# Antibody Fv designs against a Mesorhizobium AlpA family protein

## The starting design and its pose

The starting design was an antibody Fv directed at an AlpA family phage regulatory protein from Mesorhizobium, or possibly one domain of it. All structures and binding outcomes here were predicted by computation, and none came from an assay.

Target sequence: MAKVYGAMTNATISVPRCKYVVEEFALDIMGWTASQLRYAQDYNGFPLPVRGMSVLVLETDDIARWARSRQYQVVRHTIGGT

Starting Fv: VH: QVQLQQPGAELVKPGASVRLSCKASGYNFNIGYMYWVRQRPGQGLQSIGGINLDYDKKNFNERFKTKATLTVDKSSSIAYLQLNSLTSEDSAVYYCTRNIMLEPNLQLYYWGQGTLVTVSA VL: DIQMTQTTSSLSASLGDRVTISCRASQDIDGFLNWYQQKPDGTVKLLIYYANNLYSGVSSRFSGSGSGTDYSLTIKNLEQEDIATYFCQQLFTPPVTFGGGTKLEIK

Backbone model:
Amino acid sequence: MAKVYGAMTNATISVPRCKYVVEEFALDIMGWTASQLRYAQDYNGFPLPVRGMSVLVLETDDIARWARSRQYQVVRHTIGGT
Amino acid sequence: QVQLQQPGAELVKPGASVRLSCKASGYNFNIGYMYWVRQRPGQGLQSIGGINLDYDKKNFNERFKTKATLTVDKSSSIAYLQLNSLTSEDSAVYYCTRNIMLEPNLQLYYWGQGTLVTVSA
Amino acid sequence: DIQMTQTTSSLSASLGDRVTISCRASQDIDGFLNWYQQKPDGTVKLLIYYANNLYSGVSSRFSGSGSGTDYSLTIKNLEQEDIATYFCQQLFTPPVTFGGGTKLEIK
Repeated sequence: MAKVYGAMTNATISVPRCKYVVEEFALDIMGWTASQLRYAQDYNGFPLPVRGMSVLVLETDDIARWARSRQYQVVRHTIGGT
Repeated sequence: QVQLQQPGAELVKPGASVRLSCKASGYNFNIGYMYWVRQRPGQGLQSIGGINLDYDKKNFNERFKTKATLTVDKSSSIAYLQLNSLTSEDSAVYYCTRNIMLEPNLQLYYWGQGTLVTVSA
Repeated sequence: DIQMTQTTSSLSASLGDRVTISCRASQDIDGFLNWYQQKPDGTVKLLIYYANNLYSGVSSRFSGSGSGTDYSLTIKNLEQEDIATYFCQQLFTPPVTFGGGTKLEIK
């Protein structure tokens, strides 16, 4: 899968089942650079950090919802499992 | 078959306002970024401003902050550009465009046919 | 707003030539740059997106390069249909902004 922000038919991402991830972890989920994440937030409605948190975090349900609306295939997984 | 439909022309008097429409079809209007561009005769492309439709967040080129107003009607898939206090310097073709660098599974590059605005006494 | 500069406003070349059009951003835009062709009839086409990606249906005679603040569009094997004005555009930070354009004429 191309990790560059661009058109891909049926791209698949794996989103953790936990409630939050730090914003930086979205780069790993999506395969993006920091600039590509900012572009997606500015232009393509990618989730913004949850307000009022002391650390920049995203809700994983928001990431999954966003991805499905852009026709990604979304798989949910448990962190720390084998 | 994505389309951005604009009226062909508008004739307006100096000092008046005009509201230009851009009707979208063939894609999900309620997401992504849409923006407006003008081109005066013999001149280059000037970005006016745009809207992030996911967050209803607007951005204007500094020179248009007081000249232009952006609104949308999501239920009808129409974007509007209102231009205030028109002068002859505002005579131009005005384009709406949805032209974002690739969405992962959707490539959206669309440019309206343009509306010729003529400001004449 | 990020300023985009195309210092060459007009350029003349022969059929079959290779030309390069330059574009400079007022700050690092990390490759968030598109190239457009505007034909004399006013029609605007996307050629290159994200600095160096060829848009679907666009001839492979067009290519983009560059990084940081400096970007280029290259057209090889010039054809009559390449008579147009070429614009760069940054999409790094809203609002999007365009260069002043480079008019290409063929002798």

Numbering runs sequentially along each chain. Antibody residues are marked HC (heavy chain) or LC (light chain), and unmarked residues belong to the target.

The light chain lay along the target helix spanning S35 to Y43, with LC F32 against S35, Q36 and Y39. CDR-L3 and HC Y33 gathered around Y43. CDR-H2 met the turn after that helix, around G45, while HC D54 formed a salt bridge with R70 and CDR-H3 reached Y39 and Y72.

Each design added mutations to the reference, meaning the best design so far, and was compared with it.

## CDR-H3 and the target surface around R70

Design 1 was HC E103N + LC L91S. The CDR-H3 glutamate had only grazed target Y5, G6 and R70, and the CDR-L3 leucine had hydrogen-bonded through its backbone to Y43. In silico, the pair underperformed the starting design by a wide margin. HC N103 bonded to the T9 backbone and LC S91 rested on Y39 and Y43, but the pose shifted and LC Y50 lost V4 and Q36. The small polar serine may have supported the aromatic surface poorly.

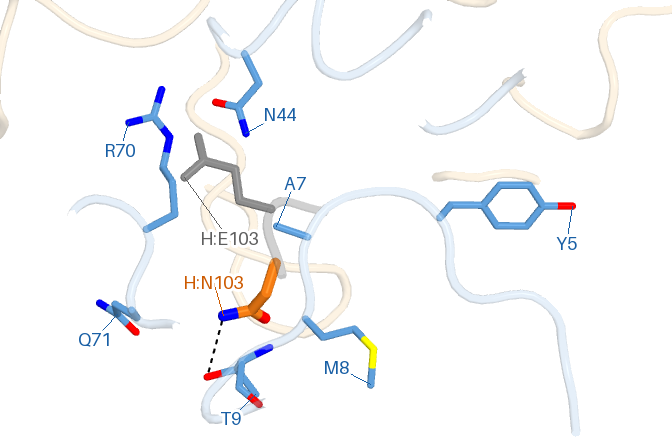
HC E103N near target T9, R70 and Q71, with the old side chain gray, the new one orange and target residues blue. Dashes in these pictures mark polar contacts in a single prediction; the text counts only contacts that most of the models share.

Design 2, HC E103R + Q107E, replaced the same glutamate and a CDR-H3 glutamine that had brushed target A7. It outperformed the starting design in silico and became the reference. In a shifted pose, HC R103 packed against A11, Q71 and Y72 and hydrogen-bonded to Q71 and the R70 backbone, while HC E107 merely skimmed Y5. Arginine's reach and hydrogen-bond donors plausibly suited this stretch, although its effect was not isolated.

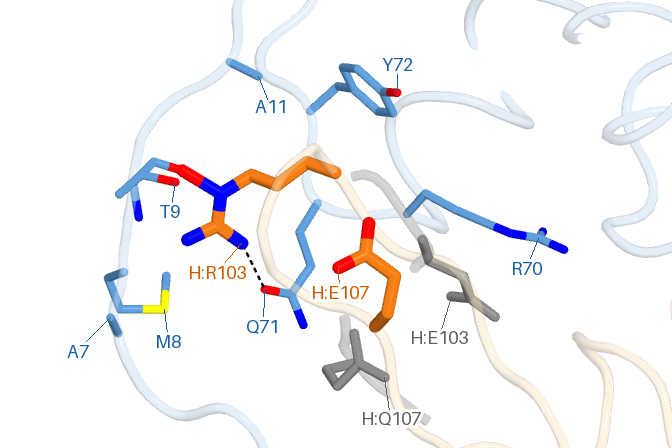
HC E103R + Q107E beside target A11, R70, Q71 and Y72, with the old binder laid onto the new pose.

In design 3, HC R103P + N105Y exchanged that well-connected arginine and an asparagine with no steady target contact. The result underperformed the reference computationally. HC P103 barely reached R70, HC Y105 found no partner, and neighboring contacts with R70 and Y72 disappeared as the pose moved. Proline has no hydrogen-bond donor and restricts the backbone, which probably disrupted the loop's fit.

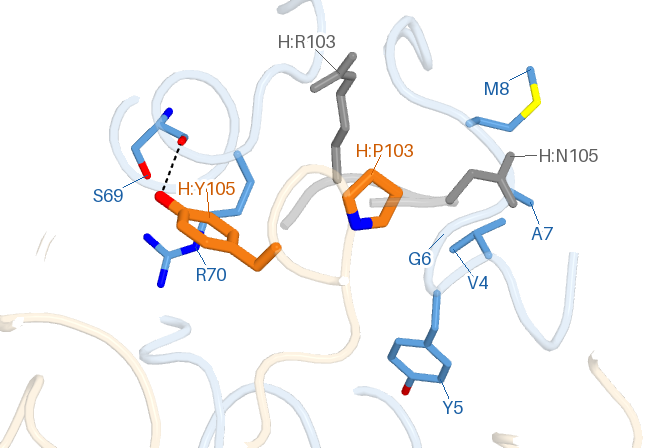
HC R103P + N105Y near target M8, S69 and R70, with the old binder superimposed on the new pose.

Design 4 carried HC L106A + Y110W, both in CDR-H3. The leucine had lightly touched target Q71, and the tyrosine had made no lasting contact. Predicted performance was about level with the reference, which was retained. Neither new residue engaged the target, suggesting that these positions contributed little directly.

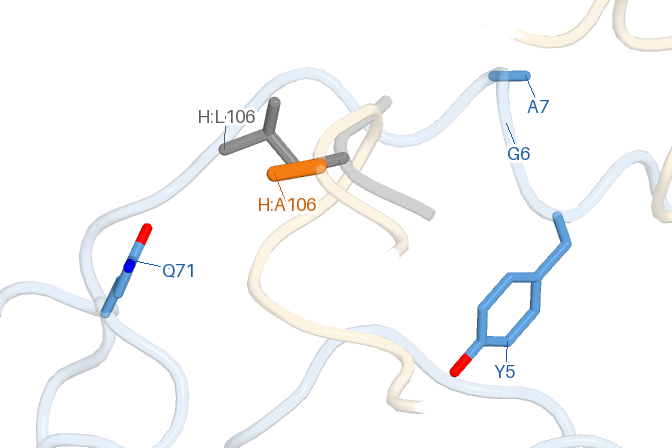
HC L106A with target Y5, G6, A7 and Q71.

## The S35 to Y43 helix and the following turn

Design 5 combined LC Y55I + V96Y. The CDR-L2 tyrosine had stayed clear of the target, whereas the CDR-L3 valine had packed against Y43. This design underperformed heavily in silico, and no reliable pose emerged from which to read contacts. A bulky ring in the valine's place may have crowded Y43.

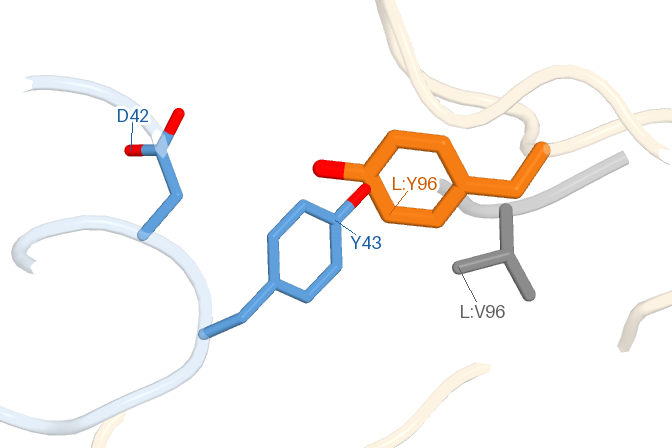
LC V96Y by target D42 and Y43, with the variant laid onto the earlier design's pose.

HC N52D + LC P95A made up design 6. The CDR-H2 asparagine had hydrogen-bonded to the backbone of target Q41 and D42, and the CDR-L3 proline had grazed Y43. The pair underperformed in the predictions. HC D52 kept only faint contact with Q41 and D42, and LC A95 had no steady partner. Unlike asparagine, aspartate cannot donate a side-chain hydrogen bond to a backbone carbonyl, a likely cost, and it also put negative charge near D42.

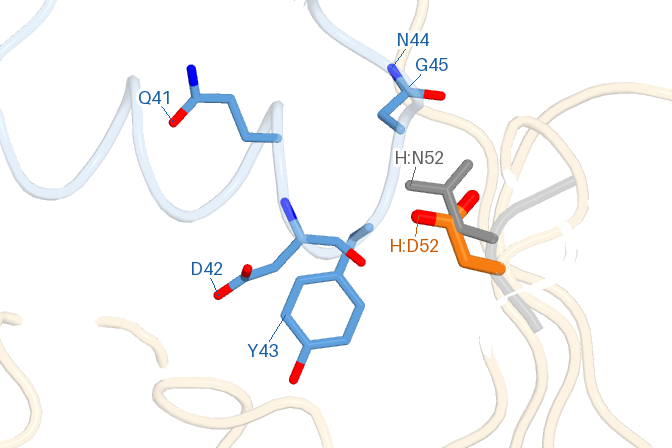
HC N52D at the target segment from Q41 to G45.

Design 7 was HC Y55N + LC F32H. The CDR-H2 tyrosine had packed and hydrogen-bonded along target G45, F46 and L48, while the CDR-L1 phenylalanine had covered S35, Q36 and Y39. In silico it outperformed design 2 and replaced it as the reference. HC N55 only brushed G45, but LC H32 retained packing on S35 and Y39 and bonded to both the side chain and backbone of S35. The pose shifted, giving HC M101 packing on A40 and a backbone bond to R70. A polar ring probably suited this partly polar helix face, though releasing the HC tyrosine could also have let the Fv settle.

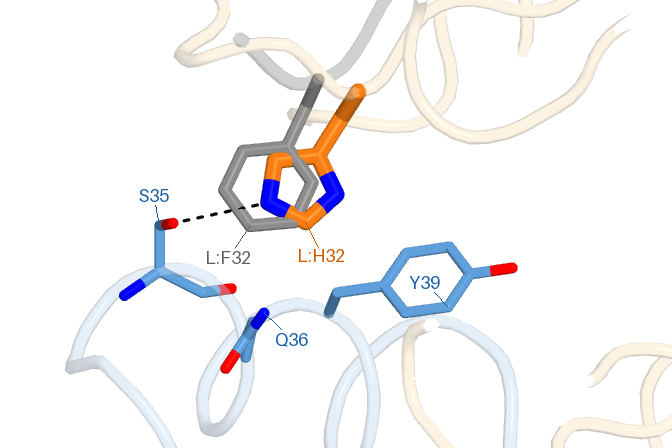
LC F32H against target S35, Q36 and Y39.

Design 8, HC I100Q + LC P94Y, altered a CDR-H3 isoleucine at the edge of target N44 and a CDR-L3 proline seated on D42 and Y43. It underperformed the reference in silico. HC Q100 remained peripheral, LC Y94 scarcely touched Y43, and in the shifted pose HC M101 lost W32 and A40. The compact proline seemed to fit the helix end better than a larger ring.

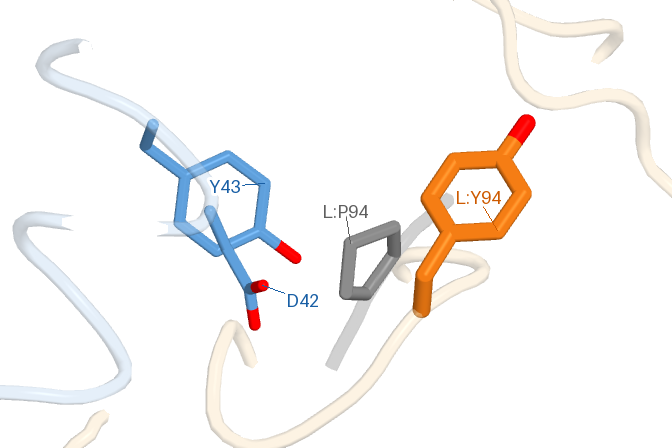
LC P94Y next to target D42 and Y43.

Design 9 introduced LC L91G + P95T. The leucine had by then been packing on target Y39 and Y43, with the proline just touching Y43. Computed performance fell far below the reference. The Fv adopted a different pose, where LC G91 made a backbone bond to Y39 and LC T95 had no steady contact. Removing the leucine side chain and the proline's rigidity probably undermined CDR-L3's seat.

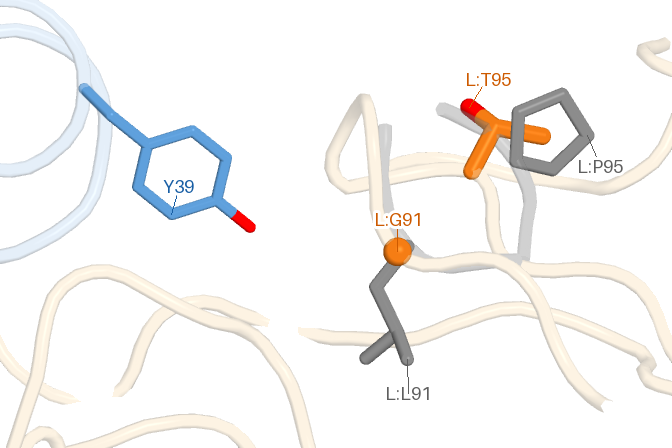
LC L91G + P95T near target Y39, with the old binder laid onto the new pose.

For design 10, HC D54Y + LC L91F replaced the aspartate that had packed on target G45 and paired with R70, along with the leucine on Y39 and Y43. It underperformed severely in silico and yielded no trustworthy pose. Tyrosine could not preserve the salt bridge, and phenylalanine may have been too bulky. Smaller and larger replacements of LC L91 had both fared badly, suggesting a close fit, although each came with another mutation.

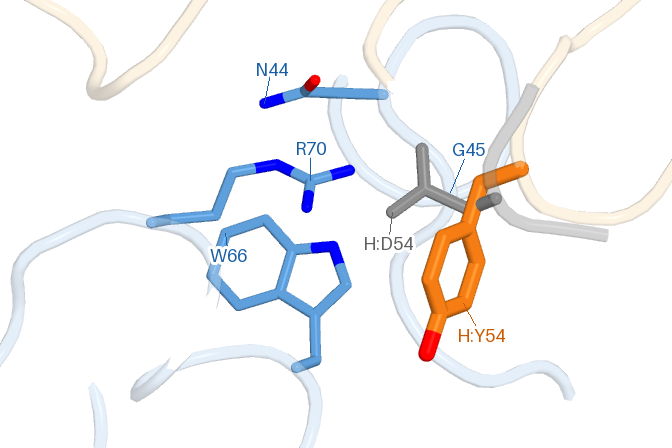
HC D54Y among target N44, G45, W66 and R70.

## Heavy-chain loops around Q71 and Y72

Design 11 was HC Y27L + I100L. The CDR-H1 tyrosine had hydrogen-bonded to target Q71, and the isoleucine had skimmed N44. The predictions showed it underperforming the reference. Both leucines made only glancing contacts, although HC I31 gained packing on S69. Losing the tyrosine's bond may have mattered, as may losing the isoleucine's shape, since design 8 had also replaced it.

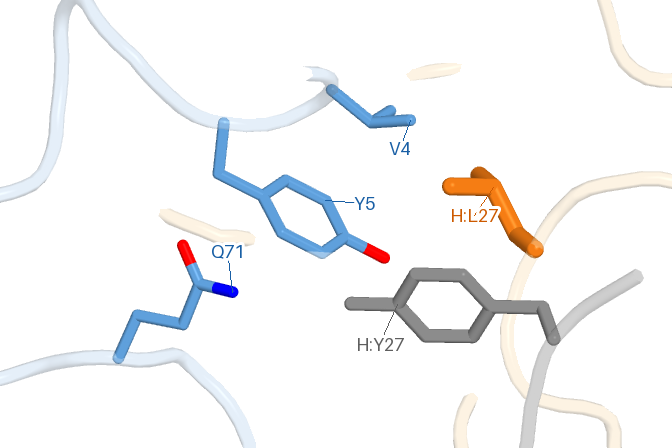
HC Y27L near target V4, Y5 and Q71.

In design 12, HC L102F + Y109F changed a CDR-H3 leucine that had packed on target R70 and bonded through its backbone to Y72, plus a tyrosine that had grazed Y39. The pair outperformed design 7 in silico and became the reference. HC F102 kept the leucine's contacts and added V4 and Q71, while HC F109 made no steady contact. The broader ring likely filled this surface better. HC Y27 lost its bond to Q71, so that bond appeared dispensable here.

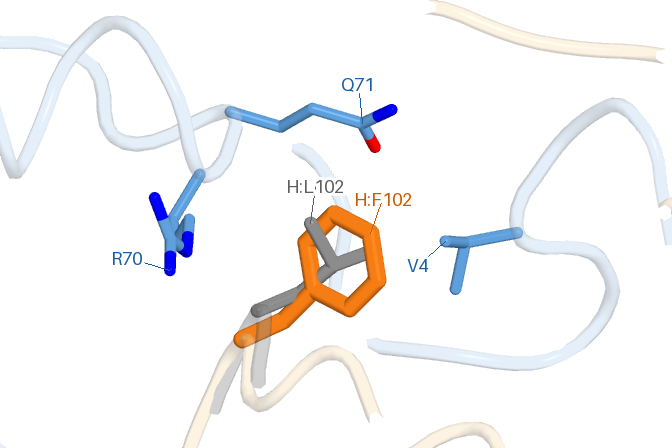
HC L102F with target V4, R70 and Q71.

Design 13 paired HC Y33I + R103M. The CDR-H1 tyrosine had rested on target Y43, and the arginine had packed on Y72 and bonded to the R70 and Q71 backbone. Computationally, it underperformed by a large margin, with no dependable pose. Removing an aromatic partner for Y43 or the arginine's side-chain donors could each have been responsible.

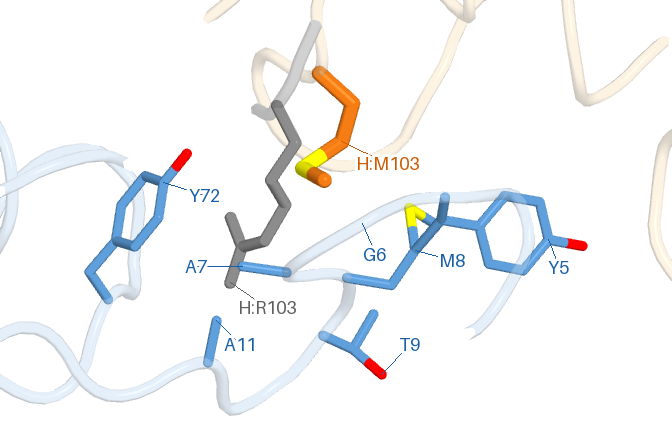
HC R103M near target M8, T9, A11 and Y72.

## The light-chain rim and the CDR-H3 tip

Design 14 carried LC D30W + S56N. The CDR-L1 aspartate had packed against and hydrogen-bonded to target S35, while the CDR-L2 serine had no steady contact. It roughly matched the reference in silico and was not adopted. LC W30 packed on S35 without the bond, and LC N56 stayed unengaged. This edge apparently had room for bulk but offered little reward for it.

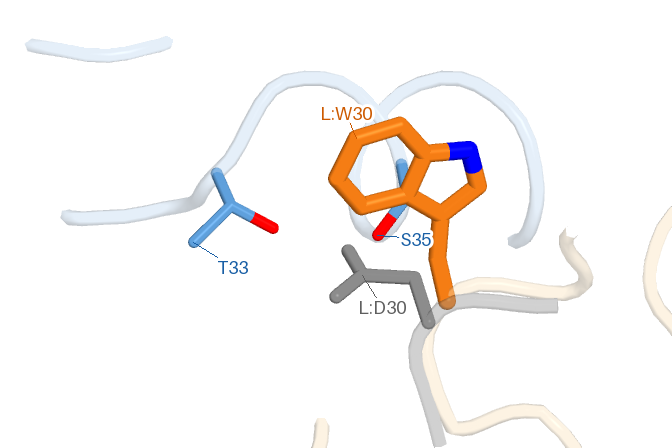
LC D30W beside target T33 and S35.

Design 15, HC P104S + LC F92Y, replaced a CDR-H3 proline packed on target W32 and Q36 and a CDR-L3 phenylalanine that had brushed S35, R38 and D42. Its predicted performance dropped far below the reference. HC S104 made a backbone bond to Y72 in place of the packing, LC Y92 remained marginal, and HC N52 lost its bonds to the D42, N44 and G45 backbone. The proline may have both covered W32 and held the loop in shape.

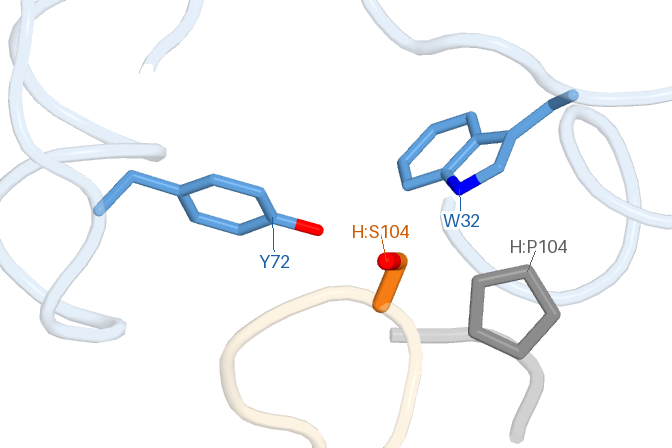
HC P104S with target W32 and Y72, the old binder overlaid on the new pose.

Design 16 was LC D30S + S56G, again changing the aspartate bonded to target S35 and the unengaged serine. In silico it ran about even with the reference, which stayed in place. LC S30 barely met S35 and LC G56 had no steady contact, reinforcing the impression of tolerant positions. HC N52 lost its bonds to D42 and N44 without evident cost, which the contacts did not explain.

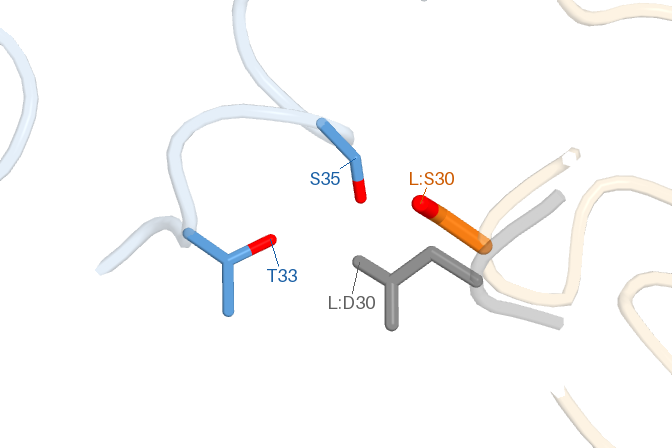
LC D30S near target T33 and S35.

## The interface as a whole

Design 12 was the best overall, carrying HC Y55N + L102F + E103R + Q107E + Y109F and LC F32H. It far outperformed the starting design in silico, with a confidently predicted interface.

Final Fv: VH: QVQLQQPGAELVKPGASVRLSCKASGYNFNIGYMYWVRQRPGQGLQSIGGINLDNDKKNFNERFKTKATLTVDKSSSIAYLQLNSLTSEDSAVYYCTRNIMFRPNLELFYWGQGTLVTVSA VL: DIQMTQTTSSLSASLGDRVTISCRASQDIDGHLNWYQQKPDGTVKLLIYYANNLYSGVSSRFSGSGSGTDYSLTIKNLEQEDIATYFCQQLFTPPVTFGGGTKLEIK

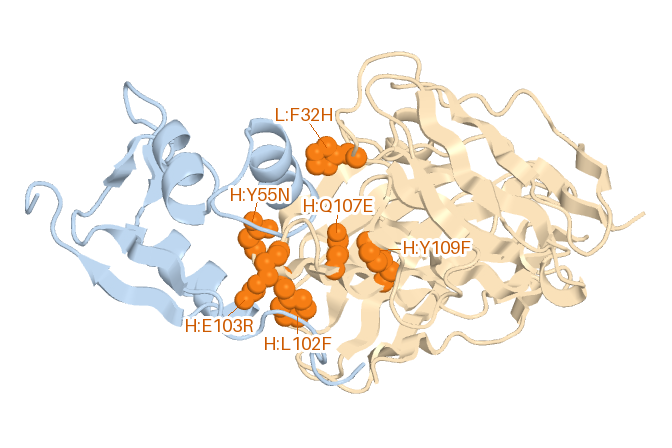
The final complex, with the target pale blue, the binder pale orange and side chains differing from the start as orange spheres.

Because mutations came in pairs, the preferences at individual positions remained inferences. Around target Y39 and Y43, the predictions favored closely fitting hydrophobic residues: LC L91, P94 and V96, with aromatic HC Y33. Toward S35 they favored a ring able to hydrogen-bond, LC H32. At the helix end and turn, they favored a neutral donor, HC N52, with acidic HC D54 opposite R70.

CDR-H3 carried much of the rest. HC M101 nestled among target W32, Y39, A40, N44 and W66, HC P104 covered W32 and Q36, and HC E107 bonded to Y39. Along R70 to Y72, the predictions favored an aromatic residue at HC 102 and a long hydrogen-bond donor, arginine, at HC 103.

LC 30 and 56 and HC 106 and 110 tolerated change without predicted gain. The changes to avoid, on these predictions, were resizing the residues around Y43, placing an acid at HC 52, removing the R70 salt bridge, and giving up HC R103 or P104.